# Replacements in a nanobody against a Planctomycetaceae carboxypeptidase regulatory-like domain-containing protein

Target, a carboxypeptidase regulatory-like domain-containing protein from Planctomycetaceae: MSIRREILLWSTVLLLPLAVGCGGTSDQPELGEVTGVVTLDGEPLADARVVFSPVEGGQSSEATTDAQGKYALVYRGEQMGAKIGEHKVFVSTFEEAVLDDFGKPTGGREELVPEQYNRSSTLTVEVKPGDNEIPLDLNS

Starting nanobody, numbered sequentially along the chain: EVQLQASGGGLVQAGGSLRLSCAASRSNIALYRFGWYRQAPGKQRELVASITSFGRTKYPDSVKGRFAISRDNAENTVYLQMNSLKPEDTAVYYCNTGAYWSPEFWGQGTQVTVSS

Co-folded model of the target and the binder:
Amino acid sequence: MSIRREILLWSTVLLLPLAVGCGGTSDQPELGEVTGVVTLDGEPLADARVVFSPVEGGQSSEATTDAQGKYALVYRGEQMGAKIGEHKVFVSTFEEAVLDDFGKPTGGREELVPEQYNRSSTLTVEVKPGDNEIPLDLNS
Amino acid sequence: EVQLQASGGGLVQAGGSLRLSCAASRSNIALYRFGWYRQAPGKQRELVASITSFGRTKYPDSVKGRFAISRDNAENTVYLQMNSLKPEDTAVYYCNTGAYWSPEFWGQGTQVTVSS
């Protein structure tokens, strides 16, 4: 008589675990979606690499800005966003030249962003649950 | 400062494959270029693969088509896939990294030995 009720209670409790672990998100930290626009001296900065590195450590998120300076962070693979919490932010346009067979550099892109936003970055932002629109207004 | 740990070397028969890993710590690698180099006893160290921060790769003719460098910024690691290995690929393999604003950093080597 009580066995059926206890089985039903177990089924109800078992349904709670269904809110835990969907496929590729079982090992992932909680992420906030992050988008924004990067400007340098008021002008959209295209083709810039943007990196959000968690202050507490762990995996960073990155993006490359489009022609209008817009970015959307990728955490891993197709997972968008960044870990919840405080991040140090890096922005750079630099791309190293590659040496050809004769030792001469080919390709490459010069750095347009002051080092205070990359190598010596002091720029920090907080990523909150849900959607974050975080403009990066850089000055040379 | 970036710290690099190269691994994945070993003994393999000619025609075999190995995958080397270069794990970075104390910085993420998103803005860094990487290179794989090798040095056989009595030889000069030579570049065998390079990859820019945007993923552009380059190889010398001696390994082109057999070696592939890749990067996984999320795992903070760079790889060298070596296929169709030959005895002349026997060497100590090193990874290095650098950026416009930083000096070069080198990993310790990993031995690759290809038996005929």

All structures, and all gains, losses and neutral effects described here, are computed rather than measured.

## R33K

The CDR1 replacement R33K is predicted to be neutral. Binder R33 rests against target E96, and lysine keeps that contact while forming a salt bridge. Either long, positive side chain appears to suit this acidic neighbor, but the bridge brings no clear advantage, and the starting nanobody remains the working design.

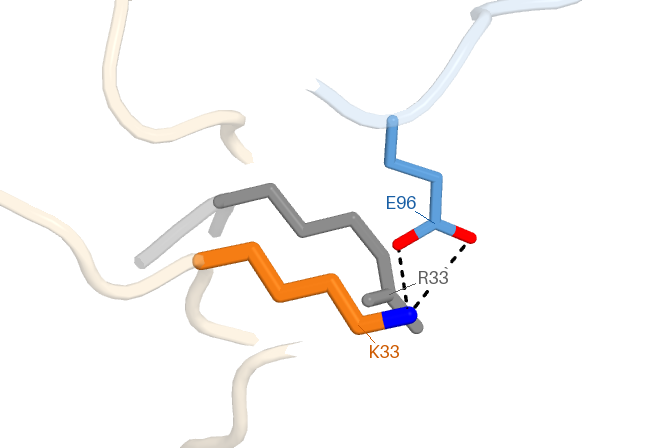
R33K beside target E96, with the old side chain in gray, the new one in orange and the target in blue. Dashes in these pictures mark polar contacts in a single prediction; the discussion ignores those that don't recur across predictions.

## R56S

With R56S in CDR2, the mutant ranks lower than the working design. Binder R56 forms a salt bridge with target E95, which a short, uncharged serine cannot replace. That loss is a plausible cause, although the mutant cannot be placed reliably on the target.

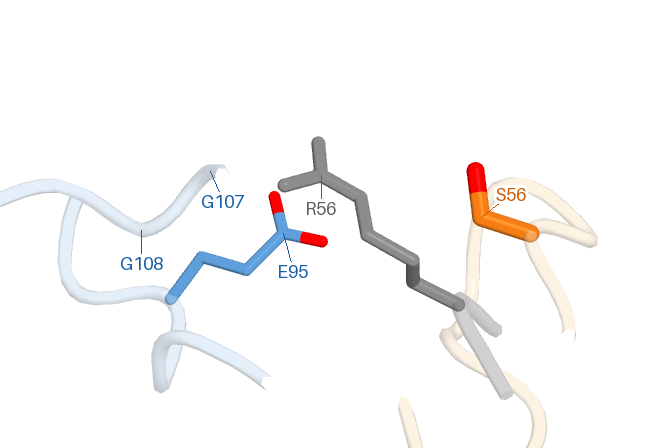
R56S with target E95, G107 and G108.

## R56M

R56M is predicted to be deleterious as well, so R56 stays. Methionine offers much of arginine's length but no charge to pair with target E95, and the modelled complex is again uncertain. Length alone seems insufficient here.

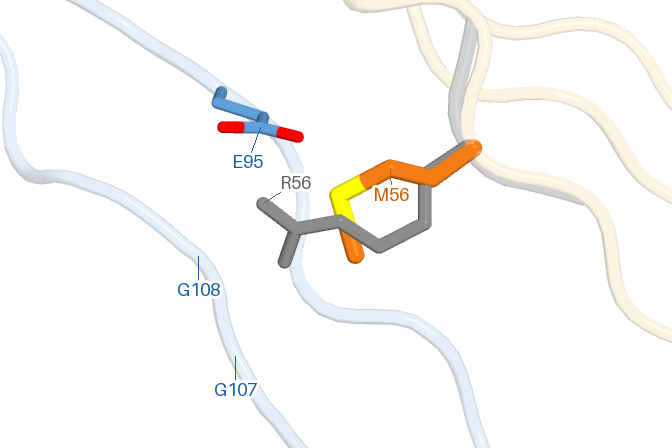
R56M laid onto the earlier design's pose, near target E95, G107 and G108.

## S53F

The CDR2 mutant S53F ranks lower and is set aside. Binder S53 hydrogen-bonds through its backbone to target R49. Phenylalanine could in principle keep a backbone bond, so the difficulty may be fitting a large ring where the loop approaches the target closely. No dependable structure is available to confirm this.

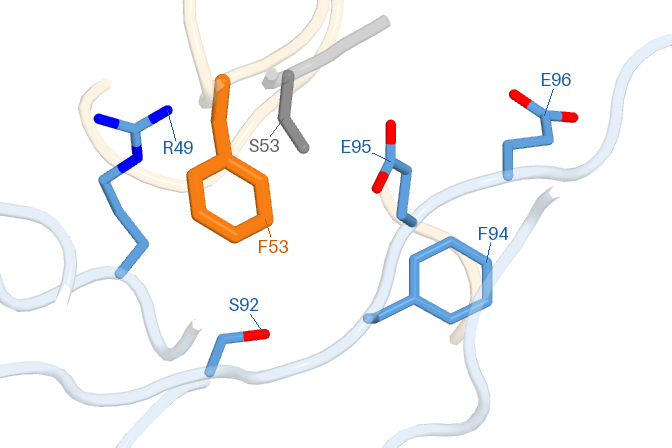
S53F among target R49, S92, F94, E95 and E96.

## T52N/S53D/Y100M

Combining T52N and S53D in CDR2 with Y100M in CDR3 is predicted to be deleterious, and none is kept. In the working design, T52 hydrogen-bonds to target E95, the S53 backbone bonds to target R49, and Y100 lies against target F94 and E111. The mutant's contacts are unresolved. Aspartate may be repelled by nearby target glutamates, asparagine may misplace a hydrogen bond, and methionine gives up an aromatic ring, but these effects cannot be separated.

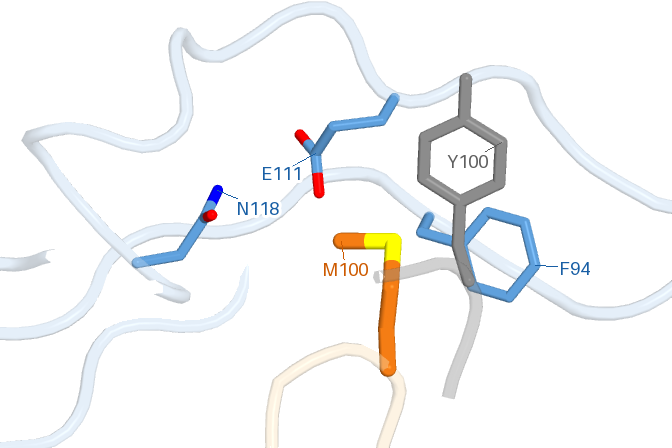
Y100M with target F94, E111 and N118.

## L31F/K58N/W101F

The mutant L31F/K58N/W101F, altered in each CDR, ranks lower, leaving the working design unchanged. Binder L31 contacts target R49, F90 and S92, whereas binder K58 only grazes target V98, L99 and D100. Binder W101 sits against target F94 and R119 and makes a backbone hydrogen bond to the latter. The mutant has no trustworthy placement, and this result alone does not identify the responsible replacement.

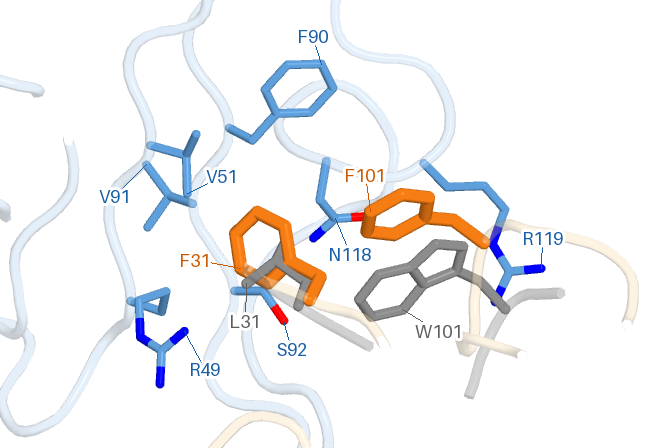
L31F and W101F with target residues including R49, F90, S92 and R119.

## W101F

On its own, W101F in CDR3 is predicted to be deleterious and is not adopted. Binder W101 spans target F94 and R119, while the phenylalanine mutant yields no well-defined complex. The smaller ring probably covers this surface less well than the indole, which may also have contributed to the preceding result.

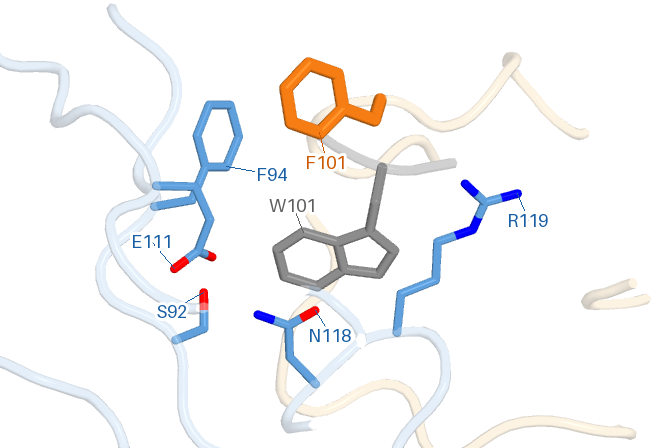
W101F near target S92, F94, E111, N118 and R119.

## L31F

L31F alone ranks higher, and this CDR1 mutant becomes the working design. Phenylalanine retains leucine's contacts with target R49, F90 and S92 and also reaches V51. Elsewhere, binder W101 gains a contact with target N118. A broad, flat ring appears to cover this partly hydrophobic strand surface more fully than leucine. In L31F/K58N/W101F, the accompanying replacements presumably masked that benefit.

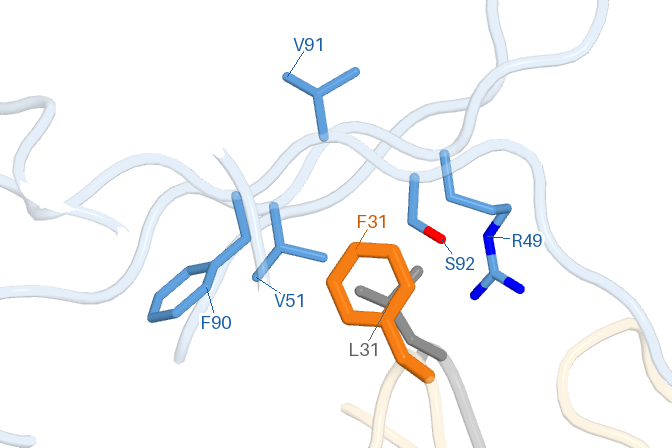
L31F against target R49, V51, F90, V91 and S92.

## Y100F

Introducing Y100F into CDR3 gives a mutant that ranks lower, so tyrosine is retained. The ring still meets target F94 and E111, but the hydrogen bond that Y100 makes to E111 in the working design disappears. Binder A30 also loses its contact with target V51. Removal of the hydroxyl is a likely cost in this background.

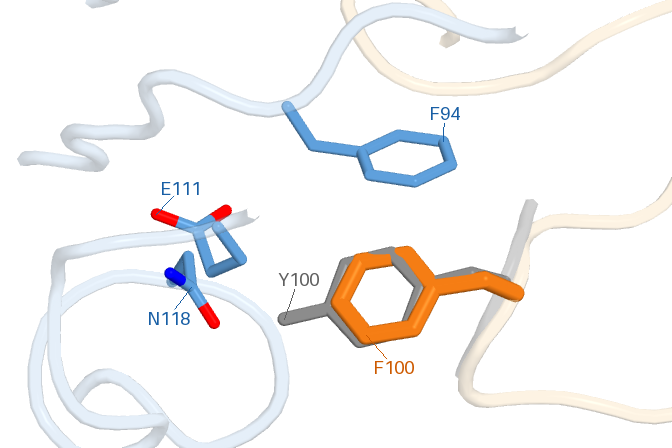
Y100F beside target F94, E111 and N118.

## R33Q

R33Q is predicted to be strongly deleterious and is discarded. Binder R33 lies against target E96, whereas the glutamine mutant has no reliable orientation on the target. Since lysine was tolerated earlier, the result suggests that positive charge matters here and that polarity alone is insufficient.

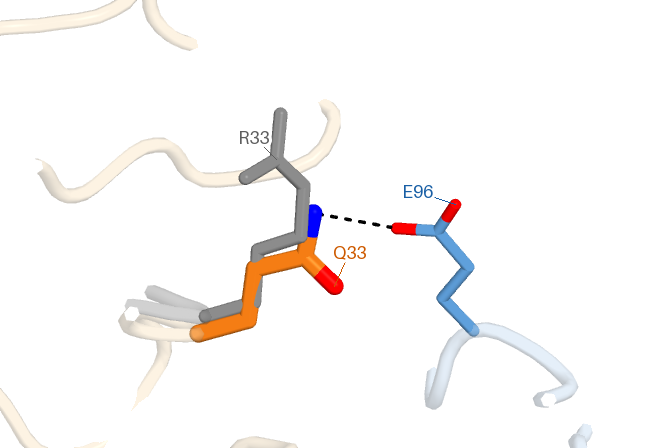
R33Q with target E96.

## R33H

The R33H mutant also ranks lower, and arginine stays. Histidine makes only marginal contact with target E96, against which arginine packs. It is shorter and mostly uncharged at neutral pH, consistent with a preference for a long cation. The contacts do not explain why the penalty is milder than for glutamine.

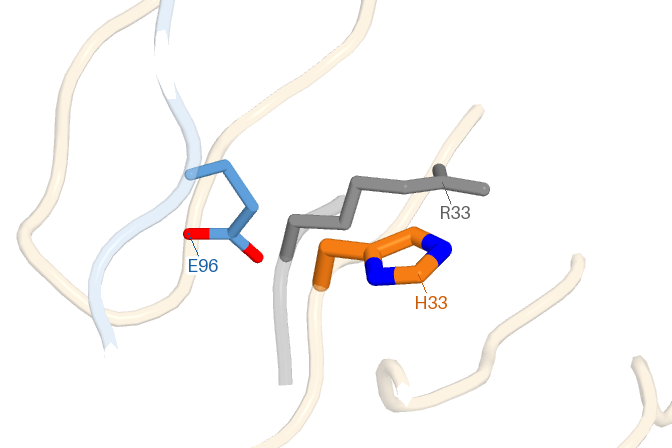
R33H with target E96.

## N28F

In CDR1, N28F is predicted to be beneficial, and it joins L31F in the working design. Binder N28 only skims target V51, S53, S60 and F90, but phenylalanine settles against V51, S53 and F90. The ring probably helps by extending hydrophobic coverage of the strands already engaged by binder F31.

Other contacts shift too. The binder S27 backbone gains a hydrogen bond to target S60, and binder T52 recovers its bond to target E95. Binder A30 and W101 lose contact with target V51 and N118, respectively.

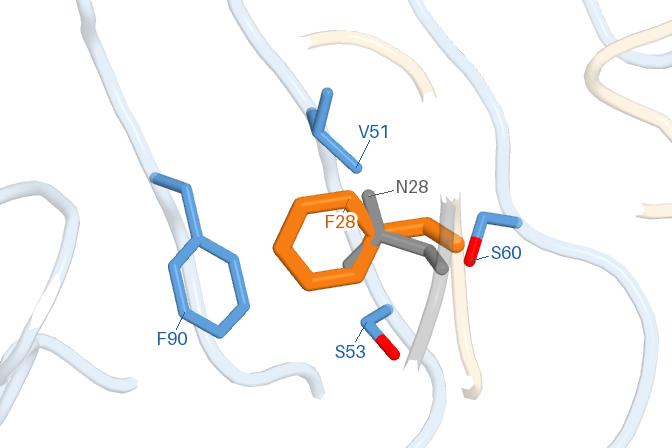
N28F among target V51, S53, S60 and F90.

## R56V

R56V ranks far lower and is not carried forward. In the working design, R56 forms a salt bridge with target E95, hydrogen-bonds to the target backbone at E96 and T106, and contacts V98 and G107. Valine has neither the reach nor the polar groups for this network, and the mutant's position is uncertain. Together with serine and methionine, it points to a need for the charged guanidinium group.

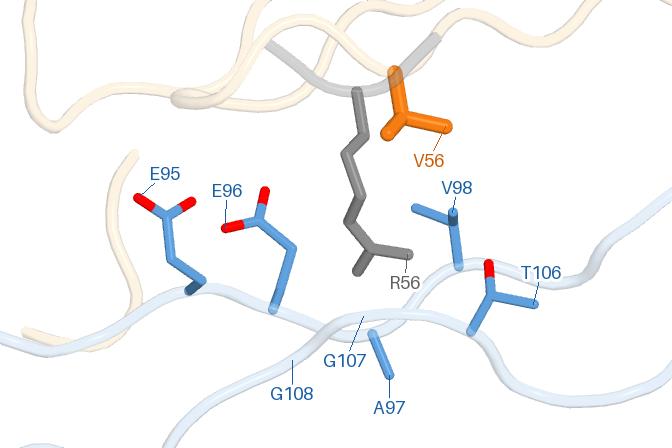
R56V with target residues including E95, E96, V98, T106 and G107.

## F54N

A strongly deleterious effect is predicted for F54N in CDR2, so the working design stands. Binder F54 lies against target R49, E95 and R109, and no credible complex emerges with asparagine. Although charged, these target residues have methylene segments and flat end groups that an aromatic ring can cover, probably better than a small amide can.

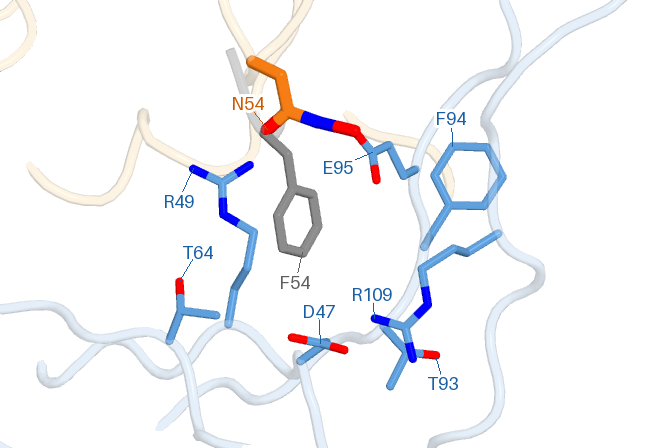
F54N with target residues including R49, E95 and R109.

## T52L

The CDR2 mutant T52L ranks far lower and is dropped. Binder T52 both touches and hydrogen-bonds to target E95. Leucine removes the hydroxyl and adds nonpolar bulk beside a carboxylate. Either could be costly, but the mutant's geometry is too uncertain to distinguish them.

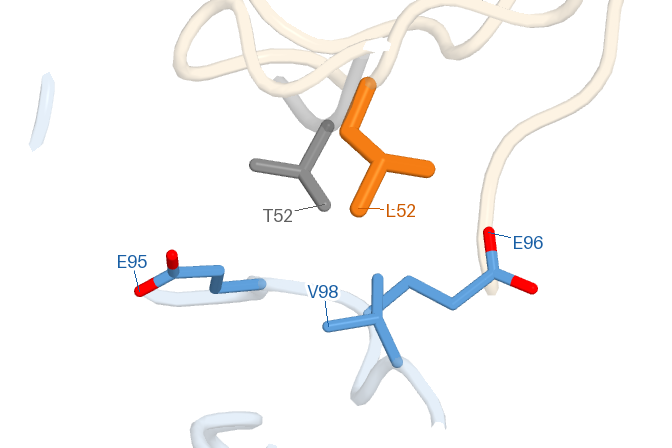
T52L near target E95, E96 and V98.

## F54A

F54A is predicted to be strongly deleterious, and phenylalanine is kept. Alanine removes the ring that meets target R49, E95 and R109, and the complex is poorly determined. Because small polar and small nonpolar residues both fare badly, the ring's broad surface is probably what counts.

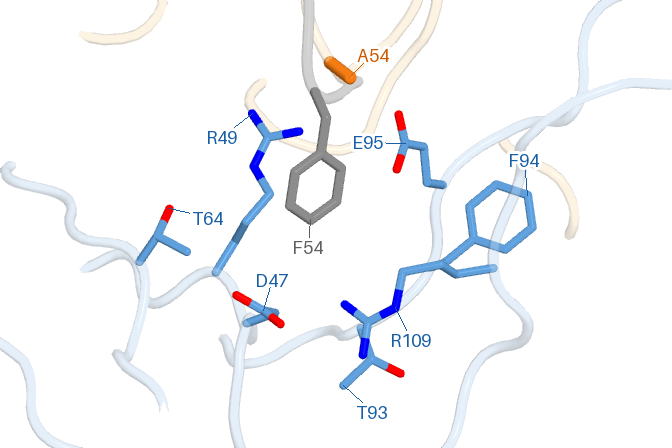
F54A with target residues including R49, E95 and R109.

## K58Y/G98R/Y100F

With K58Y in CDR2 and G98R and Y100F in CDR3, the mutant ranks higher, and all three enter the working design. Binder K58 hydrogen-bonds to the backbone of target L99 and forms a salt bridge with target D101. Tyrosine exchanges these for packing against L99. Binder R98, like the glycine it replaces, scarcely reaches target E96, though its charge might complement that acidic region.

Binder F100 keeps the contacts with target F94 and E111, and binder W101 regains target N118. Y100 makes no hydrogen bond to target E111 in this background, so losing the hydroxyl may cost less than it did earlier. No single replacement can be credited with the gain.

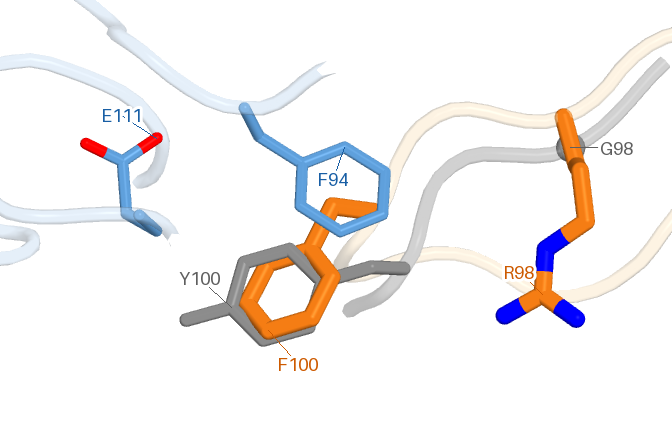
Y100F and G98R, shown with target F94 and E111.

## N28F/L31F/K58Y/G98R/Y100F

The best design overall carries N28F/L31F/K58Y/G98R/Y100F. It ranks far higher than the starting nanobody, and its interface is predicted with confidence.

Final sequence: EVQLQASGGGLVQAGGSLRLSCAASRSFIAFYRFGWYRQAPGKQRELVASITSFGRTYYPDSVKGRFAISRDNAENTVYLQMNSLKPEDTAVYYCNTRAFWSPEFWGQGTQVTVSS

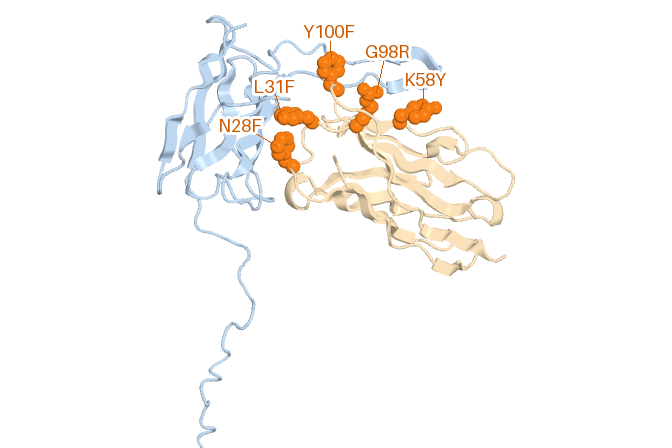
The whole final complex, with the target in pale blue, the binder in pale orange and side chains that differ from the start as orange spheres.

The predictions favor aromatic rings at binder positions 28 and 31, covering the target strands around V51 and F90. They also favor keeping binder F54 against target E95, a ring at position 100 against target F94 and E111, and the large W101 beside target N118 and R119. Binder Y58, R98 and F100 are supported only as a set.

Around the target's acidic E95 and E96, the preferred binder has a long cation at 33, arginine at 56 and small hydroxyl-bearing residues at 52 and 53. In the final model, binder R56 retains packing against E95 and a hydrogen bond to the target T106 backbone, though not its salt bridge. Framework residues K64, N73 and E75 make polar contacts with target D101, E62 and R76, respectively, but their importance is untested.

The predictions disfavor removing the positive charge at binder position 33 or 56, adding hydrophobic bulk at 52 or 53, shrinking 54 or 101, and removing the Y100 hydroxyl where it bonds to the target.